Student: The target is a thioredoxin-dependent peroxiredoxin: MDLKIGDPAPDFSLQDETGKLRQLSKFKGKKVALYFYPKDNTRGCTSQACSFRDGYQQLQENGITVLGISYDSPESHRQFKEKHHLPFTLLSAEDKQVAKTYGAYGGLLWFLMPKRYTYLIDENGIVIEILKKVNVDRQAEEVLGVFKKNDSE

The starting antibody Fv is: VH: QVQLVQSGAEVRKPGASVTVSCKTSGYTFTEYNIVWVRQAPGQGLEWMGVITLKKGLTYFAQKFKGRVTLTRDTSTSTVFMELSSLRSDDTAIYYCARLLLKIDEDKFELGLDFWGQGTLVTVSS VL: DIVMTQSPLSLPVTPGEAASISCRSSQSLLDIDGYNYLDWYLQKPGQSPQLLIYLASNRYTGVPHRFSGSGSGTEFTLKISRVEAEDVGVYYCMQSNGDLTFGQGTKVEIK

Structure prediction before any mutation:
Amino acid sequence: MDLKIGDPAPDFSLQDETGKLRQLSKFKGKKVALYFYPKDNTRGCTSQACSFRDGYQQLQENGITVLGISYDSPESHRQFKEKHHLPFTLLSAEDKQVAKTYGAYGGLLWFLMPKRYTYLIDENGIVIEILKKVNVDRQAEEVLGVFKKNDSE
Amino acid sequence: QVQLVQSGAEVRKPGASVTVSCKTSGYTFTEYNIVWVRQAPGQGLEWMGVITLKKGLTYFAQKFKGRVTLTRDTSTSTVFMELSSLRSDDTAIYYCARLLLKIDEDKFELGLDFWGQGTLVTVSS
Amino acid sequence: DIVMTQSPLSLPVTPGEAASISCRSSQSLLDIDGYNYLDWYLQKPGQSPQLLIYLASNRYTGVPHRFSGSGSGTEFTLKISRVEAEDVGVYYCMQSNGDLTFGQGTKVEIK
Repeated sequence: MDLKIGDPAPDFSLQDETGKLRQLSKFKGKKVALYFYPKDNTRGCTSQACSFRDGYQQLQENGITVLGISYDSPESHRQFKEKHHLPFTLLSAEDKQVAKTYGAYGGLLWFLMPKRYTYLIDENGIVIEILKKVNVDRQAEEVLGVFKKNDSE
Repeated sequence: QVQLVQSGAEVRKPGASVTVSCKTSGYTFTEYNIVWVRQAPGQGLEWMGVITLKKGLTYFAQKFKGRVTLTRDTSTSTVFMELSSLRSDDTAIYYCARLLLKIDEDKFELGLDFWGQGTLVTVSS
Repeated sequence: DIVMTQSPLSLPVTPGEAASISCRSSQSLLDIDGYNYLDWYLQKPGQSPQLLIYLASNRYTGVPHRFSGSGSGTEFTLKISRVEAEDVGVYYCMQSNGDLTFGQGTKVEIK
């Protein structure tokens, strides 16, 4: 069953870059940009993460929390975060189940790495947008625009 | 020198199972994954599935789900493919192949870079 | 599944001639990361397939420079600038943007 706009975001518990478990439902009350990406330290994934970094202050001012998910280990995430000064949480989905549940999955390559999909989740834990064709250089702007439009409705 | 050496030809009756082994050498077993591809006589290539060798996770082509099992033995650097409930149209040469997947900031390499010699499985009454 | 369609299916050539093989996919193989997930393989008579080209245009290590790949999206071409006797066999394109699927093969023979 494909996840759709208006569905509750499926819950999960995943280790962050420090090894600490983070549960998605504990972020209720906040807007969440949950983005899946293929692999730490690749060109596209670095650009995407840096876009979120460069726009992070404005996202925070609008109550938006960023969570990145890949199949990389907590240690790889820690190094990636440190190398690029990323101010947001990176989550390790090493068993691939969360990507499958969200639909950032499919085919052999995308069994080995998650698809680059971004799920925007409101304060009530409801998916308000699914971005499947993201602009890795300007993703913070894309995310902010969606949440601002949603707020005006 | 990377090598993938497969077990010998097999003959089976319909309804039986067969296991094909694939012994690897010349590289660190757990650093690459193994895919299985088959080729019916005079036909093209058909992907069956993949096994990750570090954690043993598997992903199968839909056509083969429920009939194929992939396992590995890290102590012998060997991968096993078992195909059950055999039919005459399962007659084919079965290949194991190493999946090259190397990604960093400057390089992206992807492909089935080393193949076993193939194992003929014949299913006949 | 993404369907891969090759043409021609049979390609007789004279040694020294150029050869060109086309491969079309039912869906784009160009991902947002800028890569086309398309490989070319050669299966010589009686042998296992061997990798020639990966990600549409990159020659695998040790592959002669007479082999080149091009194309993007849904249409791809393998070119052999000057066919040699050792190039006979069946050429397959394969996509890896979904579950792996191969084209039907193009049999290259010396006429």

Where does it sit?

Tutor: Mainly on the target loop from Tyr105 to Leu112, with further contacts around Asn41, Lys83, Lys96 and Arg116. Numbering runs sequentially along each chain rather than following an antibody scheme. Every structure here, and every gain, loss or tie, is computed rather than measured.

Student: What does light-chain Y35R do?

Tutor: Predicted binding is essentially unchanged, so the start remains the baseline. Neither side chain at this CDR-L1 position holds a lasting target contact. Heavy-chain Asp106 gains a salt bridge to target Arg43, while heavy-chain Glu105 loses its backbone hydrogen bond to target Asn41, and these shifts may offset each other.

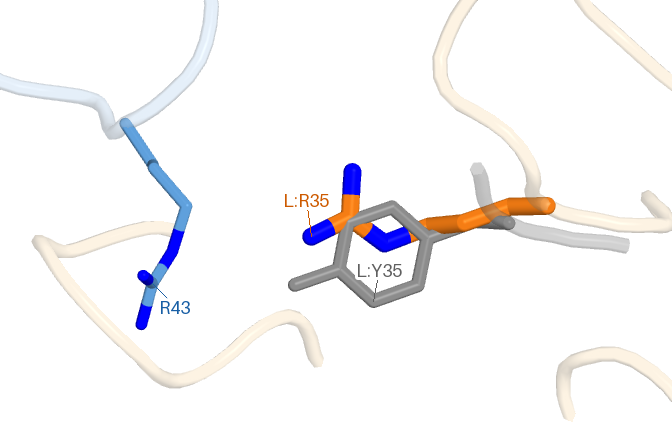
Light-chain Y35R near target Arg43, with the old side chain gray, the new one orange and target residues blue. These views use one predicted model apiece and draw its polar contacts as dashes; the discussion ignores those that don't recur across predictions.

Student: How about heavy-chain N33Y+L101V?

Tutor: Predicted binding is weaker, and the pair is dropped. Tyr33 in CDR-H1 rests against target Leu112, which asparagine only grazes. But in CDR-H3, Leu101 covers target Leu109 and Leu112, whereas the shorter valine merely brushes Met113. Lost hydrophobic contact could explain it, though neither replacement is tested alone.

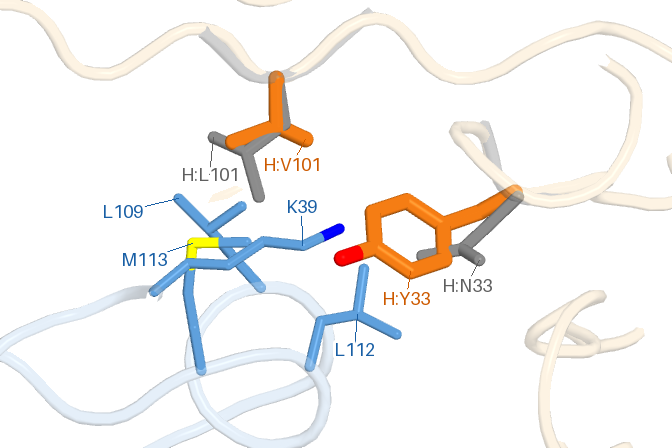
Heavy-chain N33Y+L101V with target Lys39, Leu109, Leu112 and Met113, the old binder overlaid on the new pose.

Student: And light-chain N97D?

Tutor: It scores far above the start and becomes the baseline. This CDR-L3 residue keeps its backbone hydrogen bond to target Trp110 and adds one from its side chain. A carboxylate is a good acceptor for the indole NH, which plausibly explains the gain. Heavy-chain Tyr59 and Leu99 also pick up contacts along that target loop, although light-chain Asp31 eases away from Trp110.

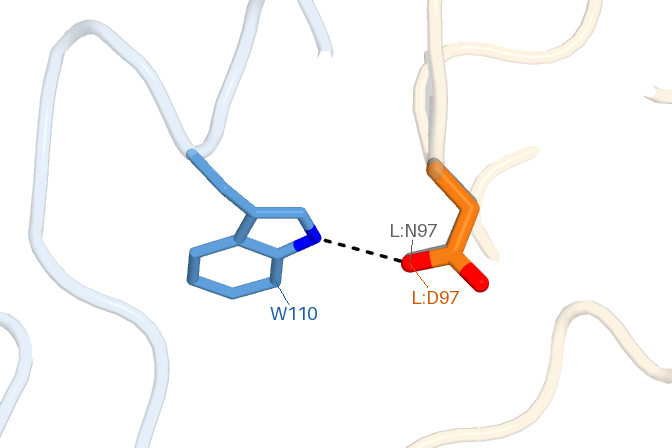
Light-chain N97D beside target Trp110.

Student: What happens with heavy-chain L57V + light-chain D99I?

Tutor: The calculation strongly disfavors it, so the baseline stays. In CDR-H2, Leu57 reaches target Asp95, Lys96 and Phe111; valine retains only Phe111. In CDR-L3, isoleucine cannot make Asp99's hydrogen bond to the backbone of target Gly107. Either loss could matter.

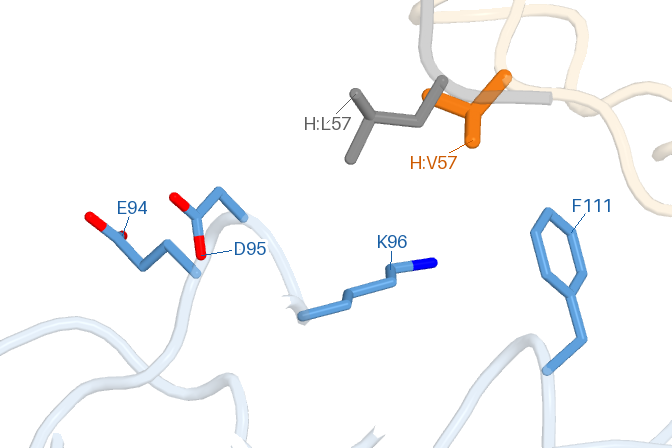
Heavy-chain L57V with target Glu94, Asp95, Lys96 and Phe111.

Student: What of heavy-chain N33I+Y59D?

Tutor: This is a much poorer predicted binder and is set aside. Ile33 gains contact with target Leu112. Tyr59 in CDR-H2, however, lies across target Tyr105, Gly106, Gly107 and Phe111 and hydrogen-bonds to the Gly107 backbone. Aspartate keeps only the Phe111 contact and a hydrogen bond to Tyr105. Glycines leave backbone exposed for a flat ring to cover, so losing the ring is a likely cause, though not an isolated one.

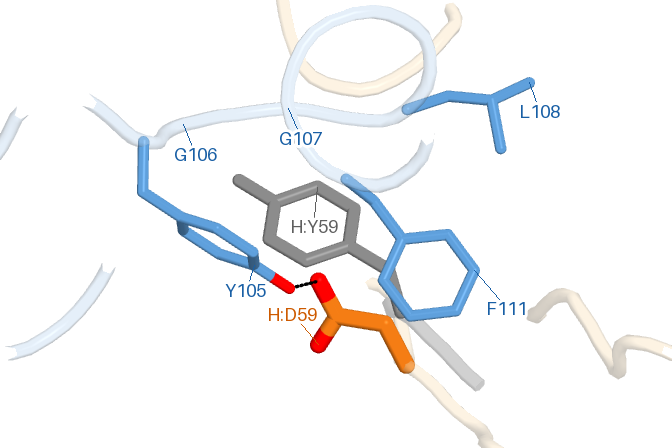
Heavy-chain Y59D with target Tyr105, Gly106, Gly107, Leu108 and Phe111.

Student: How does heavy-chain L57E + light-chain I32T fare?

Tutor: Predicted binding is stronger, and both replacements enter the baseline. Glu57 forms a salt bridge with target Lys96, which leucine only leans against, and still touches Phe111. In CDR-L1, Ile32 skims the target, whereas threonine hydrogen-bonds to target Arg116 and nestles against Lys133 and Val134. Both put polar groups beside basic residues, and the credit cannot be divided.

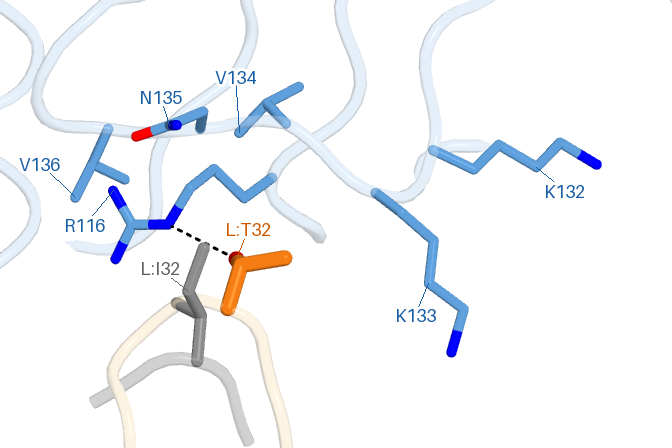
Light-chain I32T with target Arg116 and the stretch from Lys132 to Val136.

Student: What about heavy-chain L101R+E105D?

Tutor: It scores far below the baseline and is discarded. Arg101 keeps contact with target Leu109, hydrogen-bonds to its backbone and reaches Met113. But Glu105, also in CDR-H3, has a salt bridge to target Lys83, hydrogen bonds to Thr46 and the Asn41 backbone, and contact with Thr42. Aspartate loses all of these. Its shorter reach may be responsible, or arginine may displace the loop.

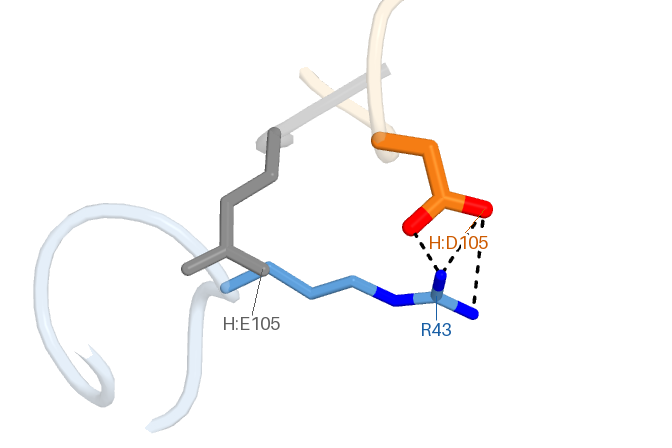
Heavy-chain E105D near target Arg43, the old binder overlaid on the new pose.

Student: And heavy-chain T52W + light-chain D31Y?

Tutor: Predicted binding is much weaker, so neither is kept. Trp52 in CDR-H2 extends threonine's contact with target Phe111 to Lys96 and Leu112. Tyr31 in CDR-L1 settles against target Trp110, which aspartate only grazes, and hydrogen-bonds to the Arg116 backbone. Yet light-chain Asp97 loses its side-chain bond to Trp110. The added bulk may disturb an interaction worth more than the new contacts.

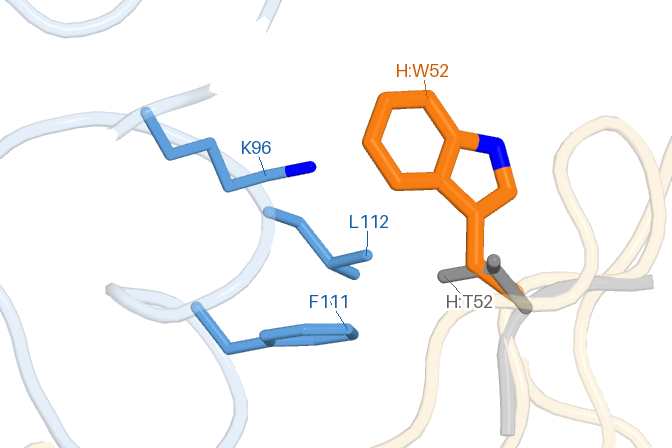
Heavy-chain T52W with target Lys96, Phe111 and Leu112.

Student: What does heavy-chain L112F do?

Tutor: The calculation is indifferent, and the baseline holds. Leucine at this CDR-H3 position has no persistent target contact. Phenylalanine reaches target Leu108, as does heavy-chain Val35 now, but the extra contact brings no clear predicted benefit.

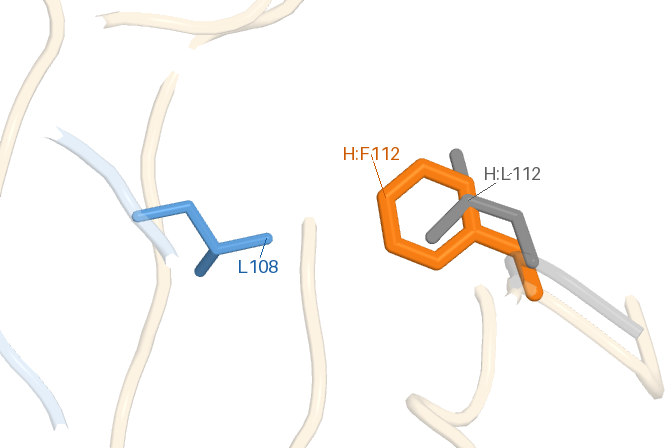
Heavy-chain L112F beside target Leu108.

Student: And light-chain T32S?

Tutor: It scores level with the baseline, so threonine stays. Serine gives up the hydrogen bond to target Arg116 and the Lys133 contact, but bonds to the backbone of target Val134. A small hydroxyl side chain seems able to find either partner.

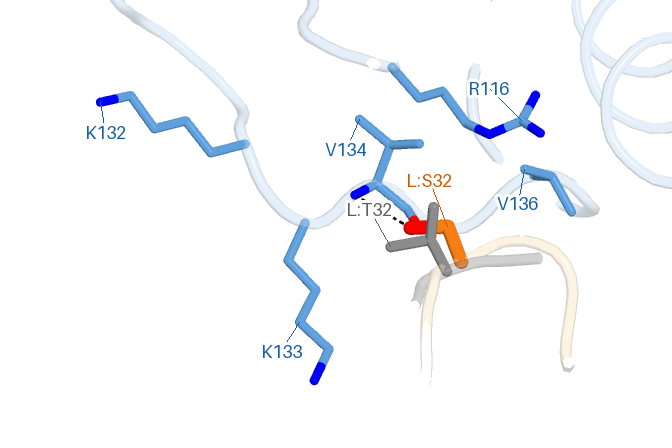
Light-chain T32S with target Arg116, Lys132, Lys133, Val134 and Val136.

Student: How about heavy-chain V35P + light-chain G98S?

Tutor: Predicted binding hardly moves, and the baseline is retained. Pro35 in CDR-H1 meets target Leu108 more fully than valine does, while Ser98 in CDR-L3 loses glycine's backbone hydrogen bond to that same leucine. The effects may cancel, or both may be small.

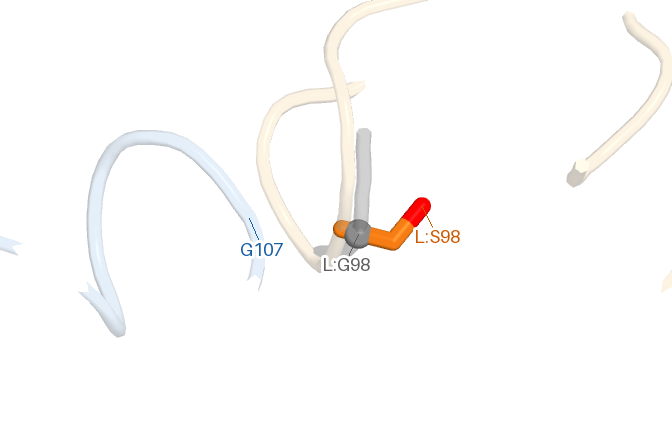
Light-chain G98S beside target Gly107.

Student: What comes of heavy-chain L112F + light-chain L100G?

Tutor: The pair is a better predicted binder and becomes the baseline. Phe112 again contacts target Leu108, while glycine in CDR-L3 gives up most of Leu100's contact with it. Light-chain Ser96 gains target Leu109, and heavy-chain Ile103 trades target Lys39 for Met113. Since L112F alone is neutral, L100G appears to contribute, perhaps by making room for the ring. Whether it would help alone is unknown.

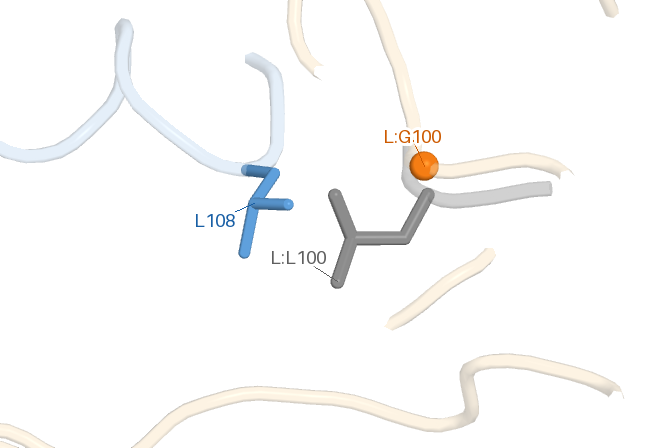
Light-chain L100G beside target Leu108.

Student: What about heavy-chain N33R+D104P?

Tutor: The calculation disfavors it, and it is not carried forward. Arg33 gains contact with target Leu112. In CDR-H3, proline loses Asp104's light touch on target Asn41 through Arg43, and neighboring Glu105 lets go of Asn41 and Thr42. Proline may constrain the loop unhelpfully. Still, every replacement at heavy-chain 33 belongs to a losing pair, so that position cannot be cleared.

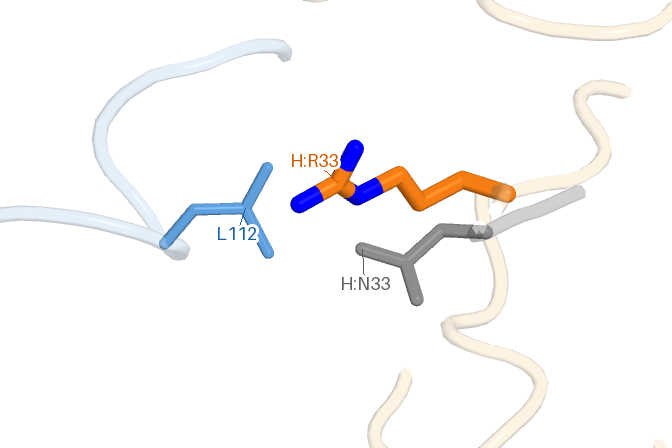
Heavy-chain N33R beside target Leu112.

Student: And heavy-chain T58I+L99D?

Tutor: It scores below the baseline and is left out. Position 58 in CDR-H2 only skims target Tyr105 and Phe111 with either side chain, and position 99 in CDR-H3 trades a faint contact with target Leu112 for one with Leu108. These explain little. A charge beside those leucines may be costly, and heavy-chain Glu105 again loses its Asn41 backbone bond and Thr42 contact.

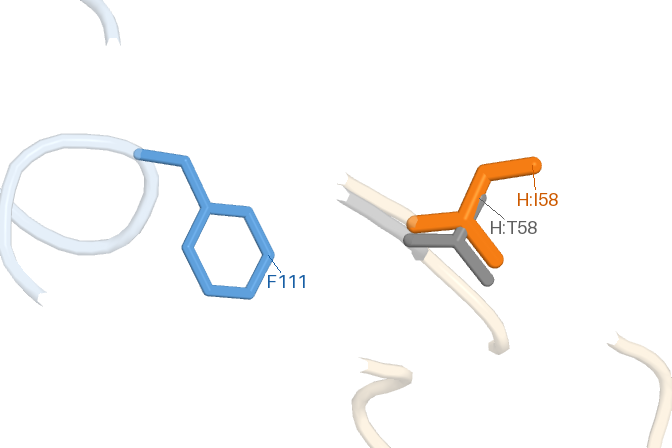
Heavy-chain T58I beside target Phe111.

Student: Which design comes out best overall?

Tutor: The one carrying heavy-chain L57E+L112F and light-chain I32T+N97D+L100G. Its predicted binding is far stronger than the start's, and its interface is modelled with confidence: VH: QVQLVQSGAEVRKPGASVTVSCKTSGYTFTEYNIVWVRQAPGQGLEWMGVITLKKGETYFAQKFKGRVTLTRDTSTSTVFMELSSLRSDDTAIYYCARLLLKIDEDKFELGFDFWGQGTLVTVSS VL: DIVMTQSPLSLPVTPGEAASISCRSSQSLLDTDGYNYLDWYLQKPGQSPQLLIYLASNRYTGVPHRFSGSGSGTEFTLKISRVEAEDVGVYYCMQSDGDGTFGQGTKVEIK

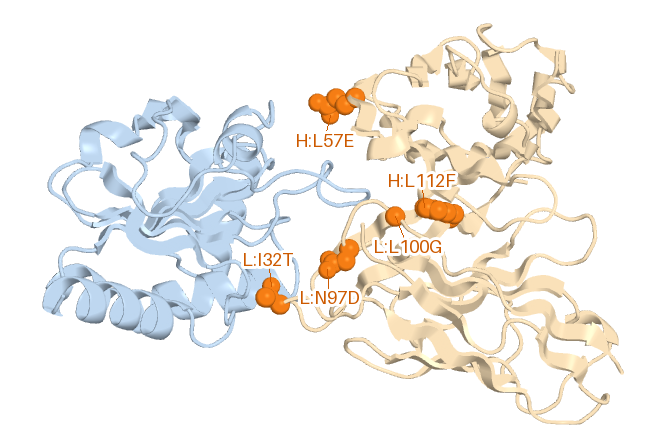
The final complex, with the target pale blue, the binder pale orange and side chains that differ from the start as orange spheres.

Student: So what does this target want from a binder?

Tutor: The predictions favor hydrophobic cover for its exposed loop, with well-placed polar partners around it. Heavy-chain Trp47, Val50 and Phe112 surround target Leu108, with glycine at light-chain 100 apparently leaving room. Heavy-chain Tyr59 lays a ring over the target's glycines and Phe111. The clearest single gain is light-chain Asp97, hydrogen-bonded to target Trp110. At the edges, the favored designs have glutamates at heavy-chain 57 and 105 for target Lys96 and Lys83, and a small hydroxyl side chain at light-chain 32.

The calculation disfavors designs that shorten heavy-chain 57, 59, 101 or 105, remove light-chain Asp99's polar group, put bulky rings at heavy-chain 52 and light-chain 31, or loosen CDR-H3 from target Asn41 and Thr42. Those warnings come from paired replacements, so blame for any one position remains an inference.